Engineer: The target is an archaeal TIGR00725 family protein: MHAINIGIIGGSHTDDYYCSIAYKVGELLAKKNIVVICGGKEGIMECVSKGVSDNNGIVIGILPGNDKTEGNRYLTIAMPTGIGYMRNFLIVRASDALIAIEGFSGTTSEAAFAISEGKTVVSIGDLDIKRKETDGKLIRASDPEEAVEIAISEATKHAHNKIDKSL

The starting binder is a nanobody: QVQLQESGGGLVQAGGSLRLSCTYSGQLDDIFKFGWFRQAPGKERETVATIYLTTGLTQYADAVKGRFTISRDNAKDTVYLEMNSLKPEDTAVYYCASRTFGEGYGPTTNWGQGTQVTVSS

Modelled complex:
């Protein structure tokens, strides 16, 4: 069976409130043996990476540059790509579902791409995206436990649907 | 629509035990958690315990920690509340609830009819 990957998207700057939320999301995902995919840099990415690392989970940072040392110190795997902002598409493509935590225009573009590809994005924050009925879902969650519950449930559904289509 | 049916309430002496059951049916696609709530006369309804469907995470009110246990049996489509070391202040109507969510807006709560628990001293 294929591993379930959940992407975390959020800004490179954050406050203590959203950092604590991101940390808890990382902790909960690690405890459920979910592979976490993120951009590997600062802010939300670092906070979630610390939550995963502190709980012996796996977090993969897909980095925009050429040097793995550009990644935050909590990554399990730092994957340099050298493709700059285009690496955001790799984060989405590697994920079965995503959790968006806070975030602004960059997070919105990643979320919109994921939704247009049929994937569910769970948002802790005020993210809003106009969607077609046939697109993926945008689901608001009020806390880390709720977000992780929904994301794992939706990621599992997505993984089964891809298997069915490939047959 | 989710339909919830509580059972197992009744009269019990202080220090006793009781198990509440909540059988659920109907459209279950977007349910993400179940909970037990209680309301004593003249008081606001309060959360007692919750359980998340996929992760199995549980949460308890401070007043019931160590005495009450929420659990779920997927085969029977039933959520339980095991209540031990009952006290007169646990006397209330107990409600089972489920939470679902729709796209782009907050979760929706569905309530059962309630079952009376009375703890005599």
């Amino acid at each position: 069976m294929h591993a379930i990957n959940i992407g975390i998207i959020g800004g490179s700057h954050t406050d203590d409130y959203y950092c604590s939320i991101a940390y808890k999301v990382g902790e909960l995902l690690a405890k459920k043996n979910i592979v976490v995919i993120c951009g590997g840099k600062e802010g939300i990415m670092e906070c979630v990476s610390k939550g995963v690392s502190d709980n012996n989970g796996i977090v993969i940072g897909i980095l925009p540059g050429n040097d793995k040392t550009e990644g935050n110190r909590y990554l399990t795997i730092a994957m340099p790509t050298g493709i700059g902002y285009m690496r955001n598409f790799l984060i989405v493509r590697a994920s079965d579902a995503l959790i968006a935590i806070e975030g602004f225009s960059g997070t919105t573009s990643e979320a919109a791409f994921a939704i247009s590809e049929g994937k569910t994005v769970v948002s802790i924050g005020d993210l809003d995206i106009k969607r077609k009925e046939t697109d993926g879902k945008l689901i608001r969650a009020s806390d880390p436990e709720e977000a992780v519950e929904i994301a794992i449930s939706e990621a599992t559904k997505h993984a089964h649907n891809k298997i069915d289509k490939s047959l | 629509q989710v339909q919830l049916q509580e059972s197992g309430g009744g009269l019990v002496q202080a220090g006793g035990s009781l198990r509440l059951s909540c059988t659920y049916s109907g459209q279950l696609d977007d349910i993400f958690k179940f909970g037990w709530f209680r309301q004593a006369p003249g008081k606001e309804r309060e959360t007692v315990a919750t359980i998340y469907l996929t992760t199995g995470l549980t949460q308890y009110a401070d007043a019931v920690k160590g005495r009450f246990t929420i659990s779920r049996d997927n085969a029977k489509d039933t959520v339980y509340l095991e209540m031990n070391s009952l006290k007169p202040e646990d006397t209330a109507v107990y409600y089972c609830a489920s939470r679902t969510f729709g796209e782009g807006y907050g979760p929706t709560t569905n309530w059962g009819q309630g079952t009376q628990v009375t703890v005599s001293s």

Where do they meet?

Analyst: Mainly on an acidic target helix. Numbering each chain sequentially, without an antibody scheme, binder CDR2 residues Leu53, Thr54 and Thr55 hydrogen-bond to target Glu149, while binder Phe32 and Tyr52 lie against it. In CDR3, Phe101 rests on target Ile139 and Ile150. All structures and binding effects here are computed predictions, not measurements.

Engineer: Does the T55Y+E103D mutant bind more tightly than the starting design?

Analyst: No, it is predicted to bind far less tightly, with no reliable pose. Binder Thr55 hydrogen-bonds to target Lys32 and Glu149, whereas binder Glu103 only grazes target Arg131. A bulky tyrosine may disrupt those bonds, though neither substitution is tested alone.

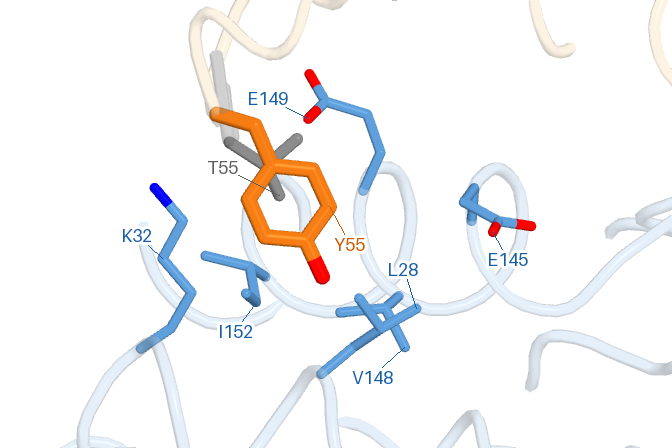
T55Y near target Lys32 and Glu149, with the old side chain gray, the new one orange and target residues blue. Only one of the repeated predictions is pictured each time, with dashes for its possible hydrogen bonds; the discussion ignores those that don't recur across predictions.

Engineer: If we swap in Y52R+L53R, does the binder hold on any differently?

Analyst: Yes, its predicted hold is much weaker. Binder Tyr52 lies across target Glu145, Glu146 and Glu149, and binder Leu53 bonds to Glu149 through its backbone. Arginines look suited to these acids, yet no dependable pose emerges, suggesting that charge cannot replace fit.

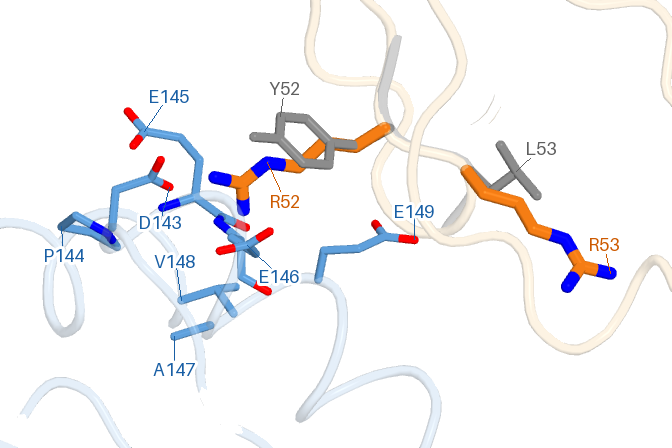
Y52R+L53R overlaid on the earlier pose, near target Glu145, Glu146 and Glu149.

Engineer: How would you describe the impact of Y52K+T54F?

Analyst: Strongly negative, by prediction. The mutant gives up the Tyr52 ring and the Thr54 hydroxyl that bonds to target Glu149. Phenylalanine might also crowd the helix, but with no settled pose the cause is uncertain.

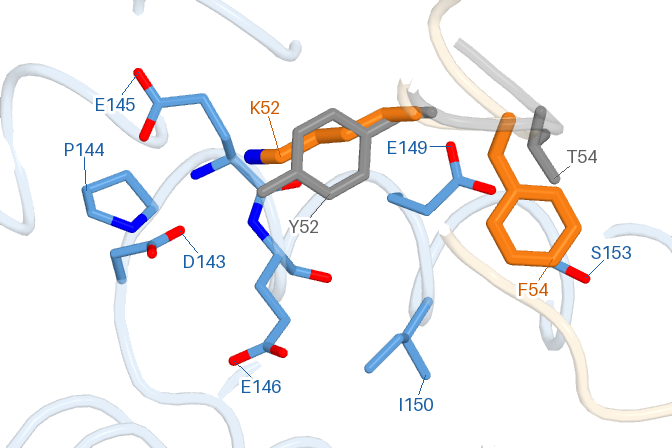
Y52K+T54F overlaid on the earlier pose, near target Glu145, Glu149 and Ser153.

Engineer: Is F32K+Y52H an upgrade?

Analyst: No, a large predicted downgrade, with no convincing placement. Binder Phe32 covers target Glu146, Glu149 and Ile150. Replacing both it and Tyr52 with more polar residues probably sacrifices packing along the helix.

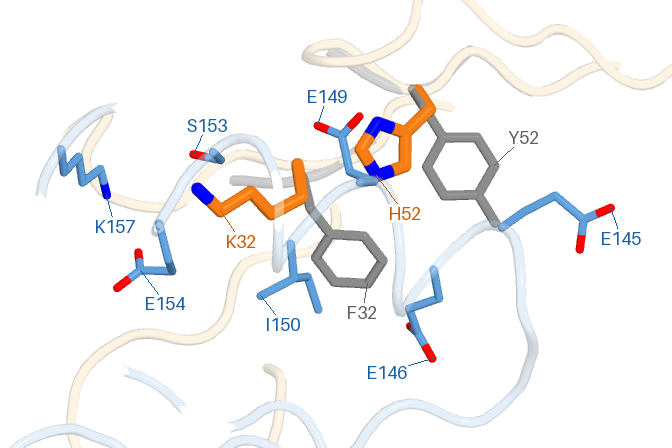
F32K+Y52H overlaid on the earlier pose, near target Glu146, Glu149 and Ile150.

Engineer: Is T54V+L57W a better binder than the starting design?

Analyst: Yes, it is predicted to be better. Binder Leu57 touches only target Glu145, while tryptophan also reaches target Leu28, Lys32 and Val148. Binder Val54 loses the hydroxyl bond to target Glu149 but keeps the backbone bond, nestling against Glu149, Ile152 and Ser153. Broader nonpolar contact plausibly explains the gain, although binder Tyr52 slips off target Glu146. Both substitutions carry forward.

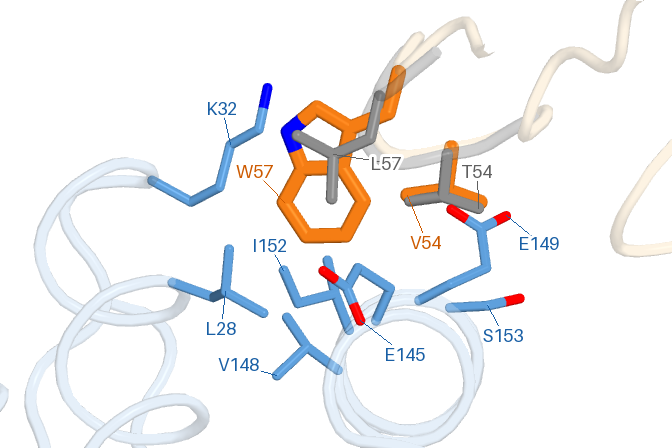
T54V+L57W among target Leu28, Lys32, Val148, Glu149 and Ile152.

Engineer: Does Y52R+W57L bind more tightly than the best design so far?

Analyst: No, far less tightly in the prediction, and its position is unresolved. It removes both the new tryptophan and the tyrosine covering target Glu145 and Glu149. Since the starting binder docks with Leu57, suspicion falls more on Y52R.

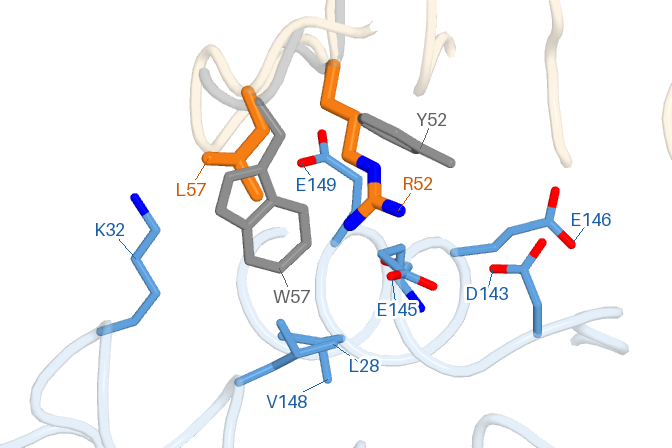
Y52R+W57L overlaid on the earlier pose, near target Leu28, Glu145 and Glu149.

Engineer: With F32H+Y105F, does the binder hold on any differently?

Analyst: Not really; predicted binding is about the same, and neither substitution is kept. Binder His32 still meets target Glu149 but loses phenylalanine's contacts with Glu146 and Ile150, so that packing seems dispensable here. Neither ring at binder position 105 makes lasting contact.

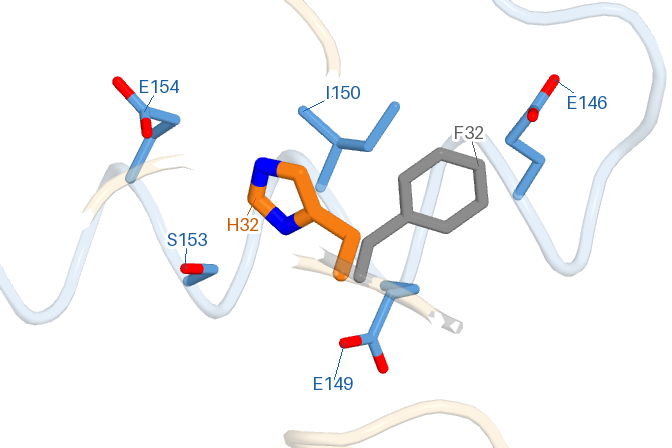
F32H beside target Glu146, Glu149 and Ile150.

Engineer: What is the impact of T55N+E103Y?

Analyst: Very negative, the predictions say, leaving no trustworthy pose. In the best design so far, Glu103 forms a salt bridge with target Arg131 and touches Lys137. Tyrosine cannot supply that charge, and asparagine may not reproduce binder Thr55's fit against target Lys32 and Glu149. Either could be responsible.

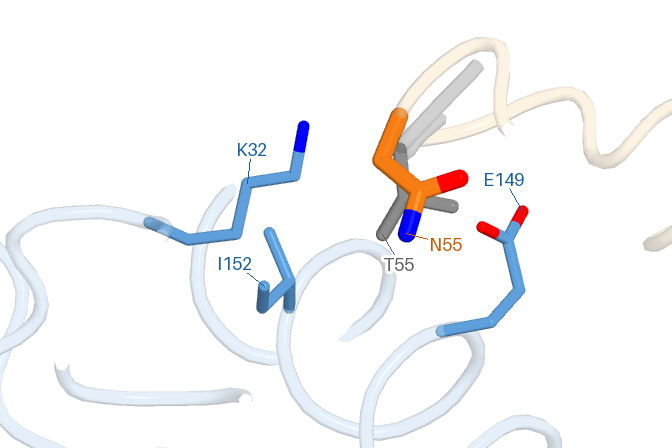
T55N overlaid on the earlier pose, near target Lys32, Glu149 and Ile152.

Engineer: Would Y52F+F101W be an upgrade?

Analyst: No, a steep computed downgrade, which the contacts do not readily explain. Binder Phe52 keeps target Glu145 and Glu149 and adds Glu146, while binder Trp101 meets target Ile139, Ile150 and Glu154 as phenylalanine does. Elsewhere, binder Lys33 gains a salt bridge to target Glu146, and binder Asp29 loses a backbone hydrogen bond with target Lys157.

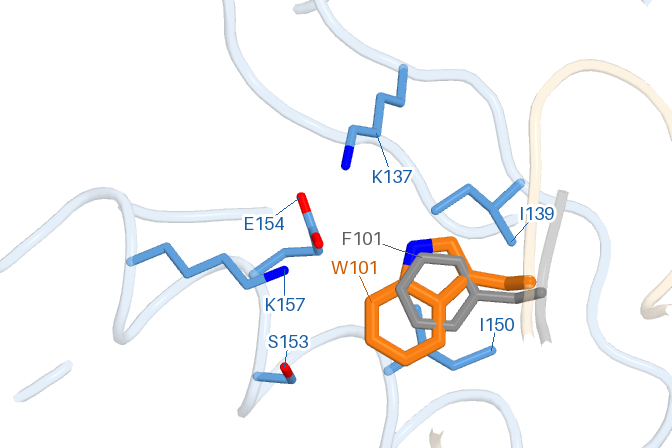
F101W beside target Ile139, Ile150 and Glu154.

Engineer: Is W57Q+F101L a better binder than the best design so far?

Analyst: No, it is expected to be much poorer, and it finds no clear binding mode. Glutamine probably cannot match tryptophan's broad face against target Leu28 and Val148, and leucine offers less surface to target Ile139 and Ile150. Their effects cannot be separated.

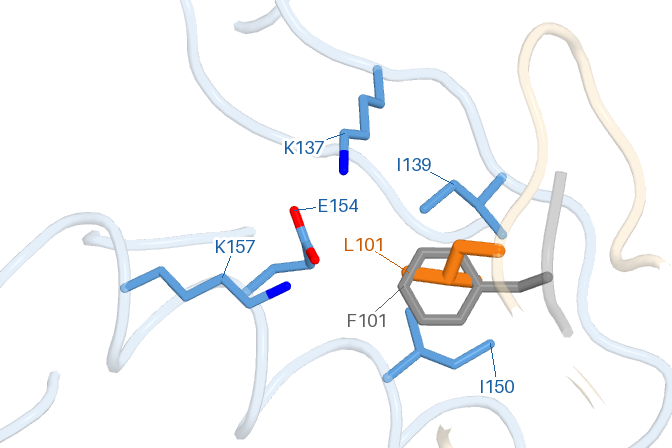
F101L beside target Ile139, Ile150 and Glu154.

Engineer: Does Y52K+V54T tighten binding?

Analyst: No, modelled binding is far weaker, without a reliable pose. Threonine at binder position 54 already fits against target Glu149 in the starting design, so losing the tyrosine's packing on target Glu145 and Glu149 is the likelier cause.

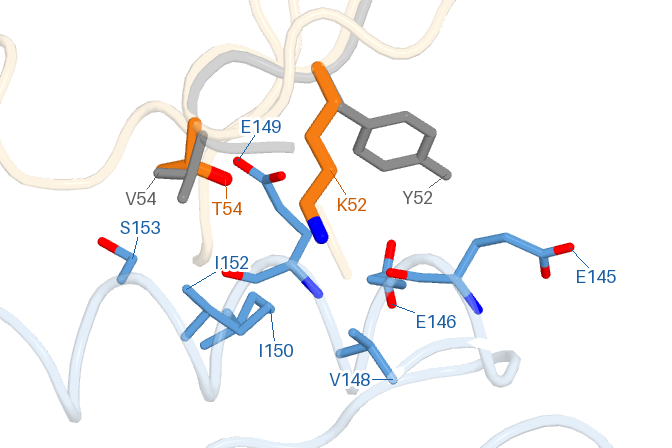
Y52K+V54T overlaid on the earlier pose, near target Glu145, Glu149 and Ile152.

Engineer: If we swap in K33R+G106R, does the hold change?

Analyst: Yes, it is predicted to hold on better. Neither old residue touches the target consistently. Now binder Arg33 forms a salt bridge with target Glu146, as does binder Arg99. Binder Arg106 lies against target Arg140 despite their like charges, and binder Tyr105 bonds backbone to backbone with that same arginine. These additions may outweigh the repulsion. Both substitutions carry forward.

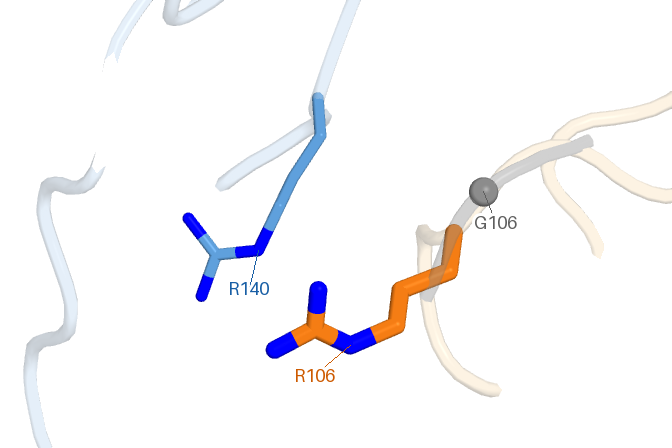
G106R beside target Arg140.

Engineer: How would you describe the effect of Y52L+Y105W?

Analyst: Sharply negative in the prediction, with no well-defined placement. Binder Tyr105 now rests on target Leu138 and Ile139, where tryptophan may be too large. Leucine may also be a poor stand-in for binder Tyr52's flat ring.

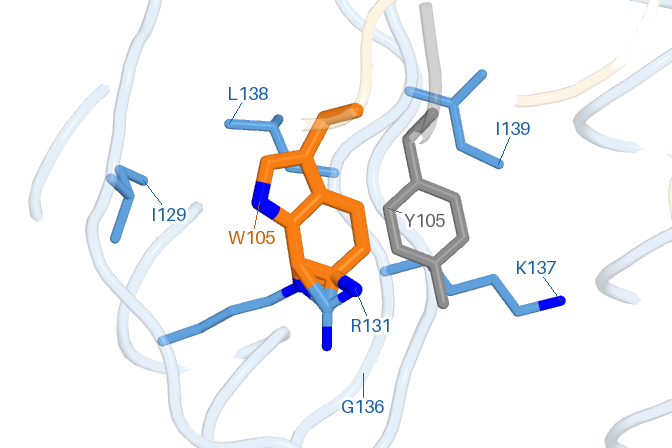
Y105W near target Lys137, Leu138 and Ile139.

Engineer: Is F101V+Y105G an upgrade?

Analyst: Yes, a predicted upgrade, and both substitutions are kept. Binder Val101 retains target Ile139 but gives up Ile150 and Glu154. Binder Gly105 loses the packing on target Leu138 and Ile139 while preserving the backbone bond to Arg140. Lost contacts do not explain a gain; perhaps smaller residues let the loop settle against the strand with less strain.

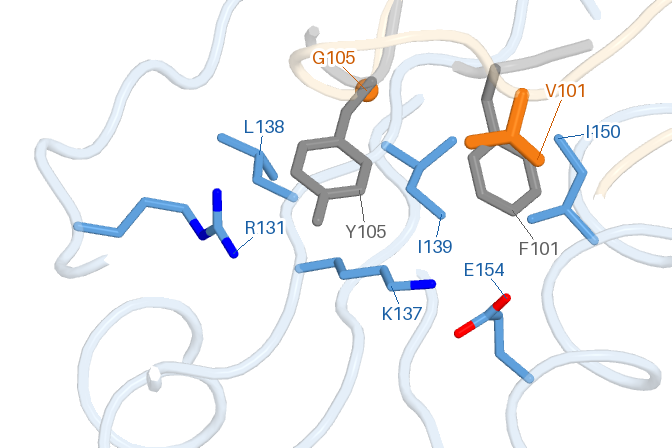
F101V+Y105G near target Leu138, Ile139 and Ile150.

Engineer: Is T100S+G104Q better than the best design so far?

Analyst: No, they are predicted to be on par, so neither substitution stays. Binder position 100 makes no sustained contact either way. Binder Gly104 skims target Leu138 and Arg140, and glutamine merely brushes Leu138, so both positions appear peripheral.

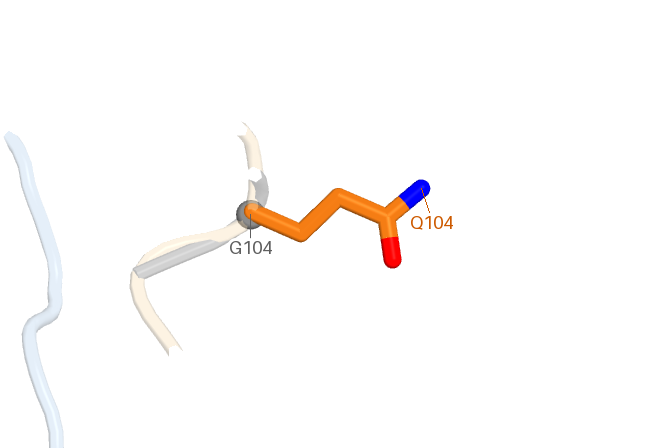
G104Q, with no target residue close enough to be drawn.

Engineer: Which design is best overall?

Analyst: The one carrying K33R+T54V+L57W+F101V+Y105G+G106R, which has a confidently modelled interface and is predicted to bind far better than the start: QVQLQESGGGLVQAGGSLRLSCTYSGQLDDIFRFGWFRQAPGKERETVATIYLVTGWTQYADAVKGRFTISRDNAKDTVYLEMNSLKPEDTAVYYCASRTVGEGGRPTTNWGQGTQVTVSS

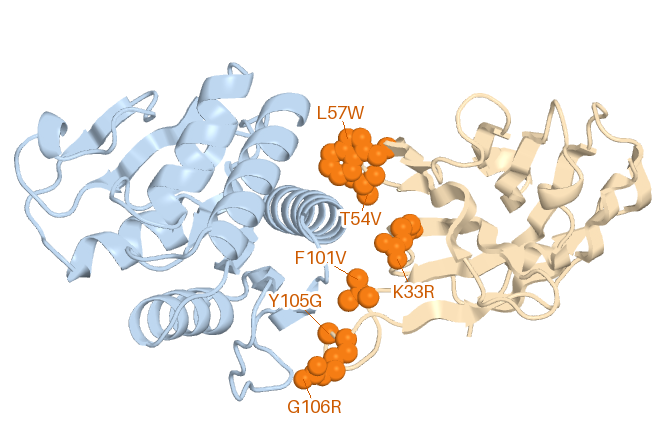
The final complex, with the target pale blue, the binder pale orange and side chains that differ from the start as orange spheres.

Engineer: What does this target want from a binder?

Analyst: The predictions favor a CDR2 that surrounds target Glu149, with backbone hydrogen bonds from binder positions 53 to 55, a small hydroxyl side chain at 55 and tyrosine at 52. They also favor compact, nonpolar Val54 together with a broad Trp57 reaching target Leu28 and Val148. Positive charge suits binder positions 33 and 99, facing target Glu146. In CDR3, they favor small residues at 101 and 105, with Gly105's backbone and Arg106's side chain meeting target Arg140. The gains all come in pairs, so individual credit remains uncertain.

They argue against replacing binder Tyr52, enlarging Thr55, or putting tryptophan at 101 or 105, though each of those results also involves a second substitution. Acidic as the helix is, every mutant placing lysine or arginine at binder position 52 is predicted to bind far worse.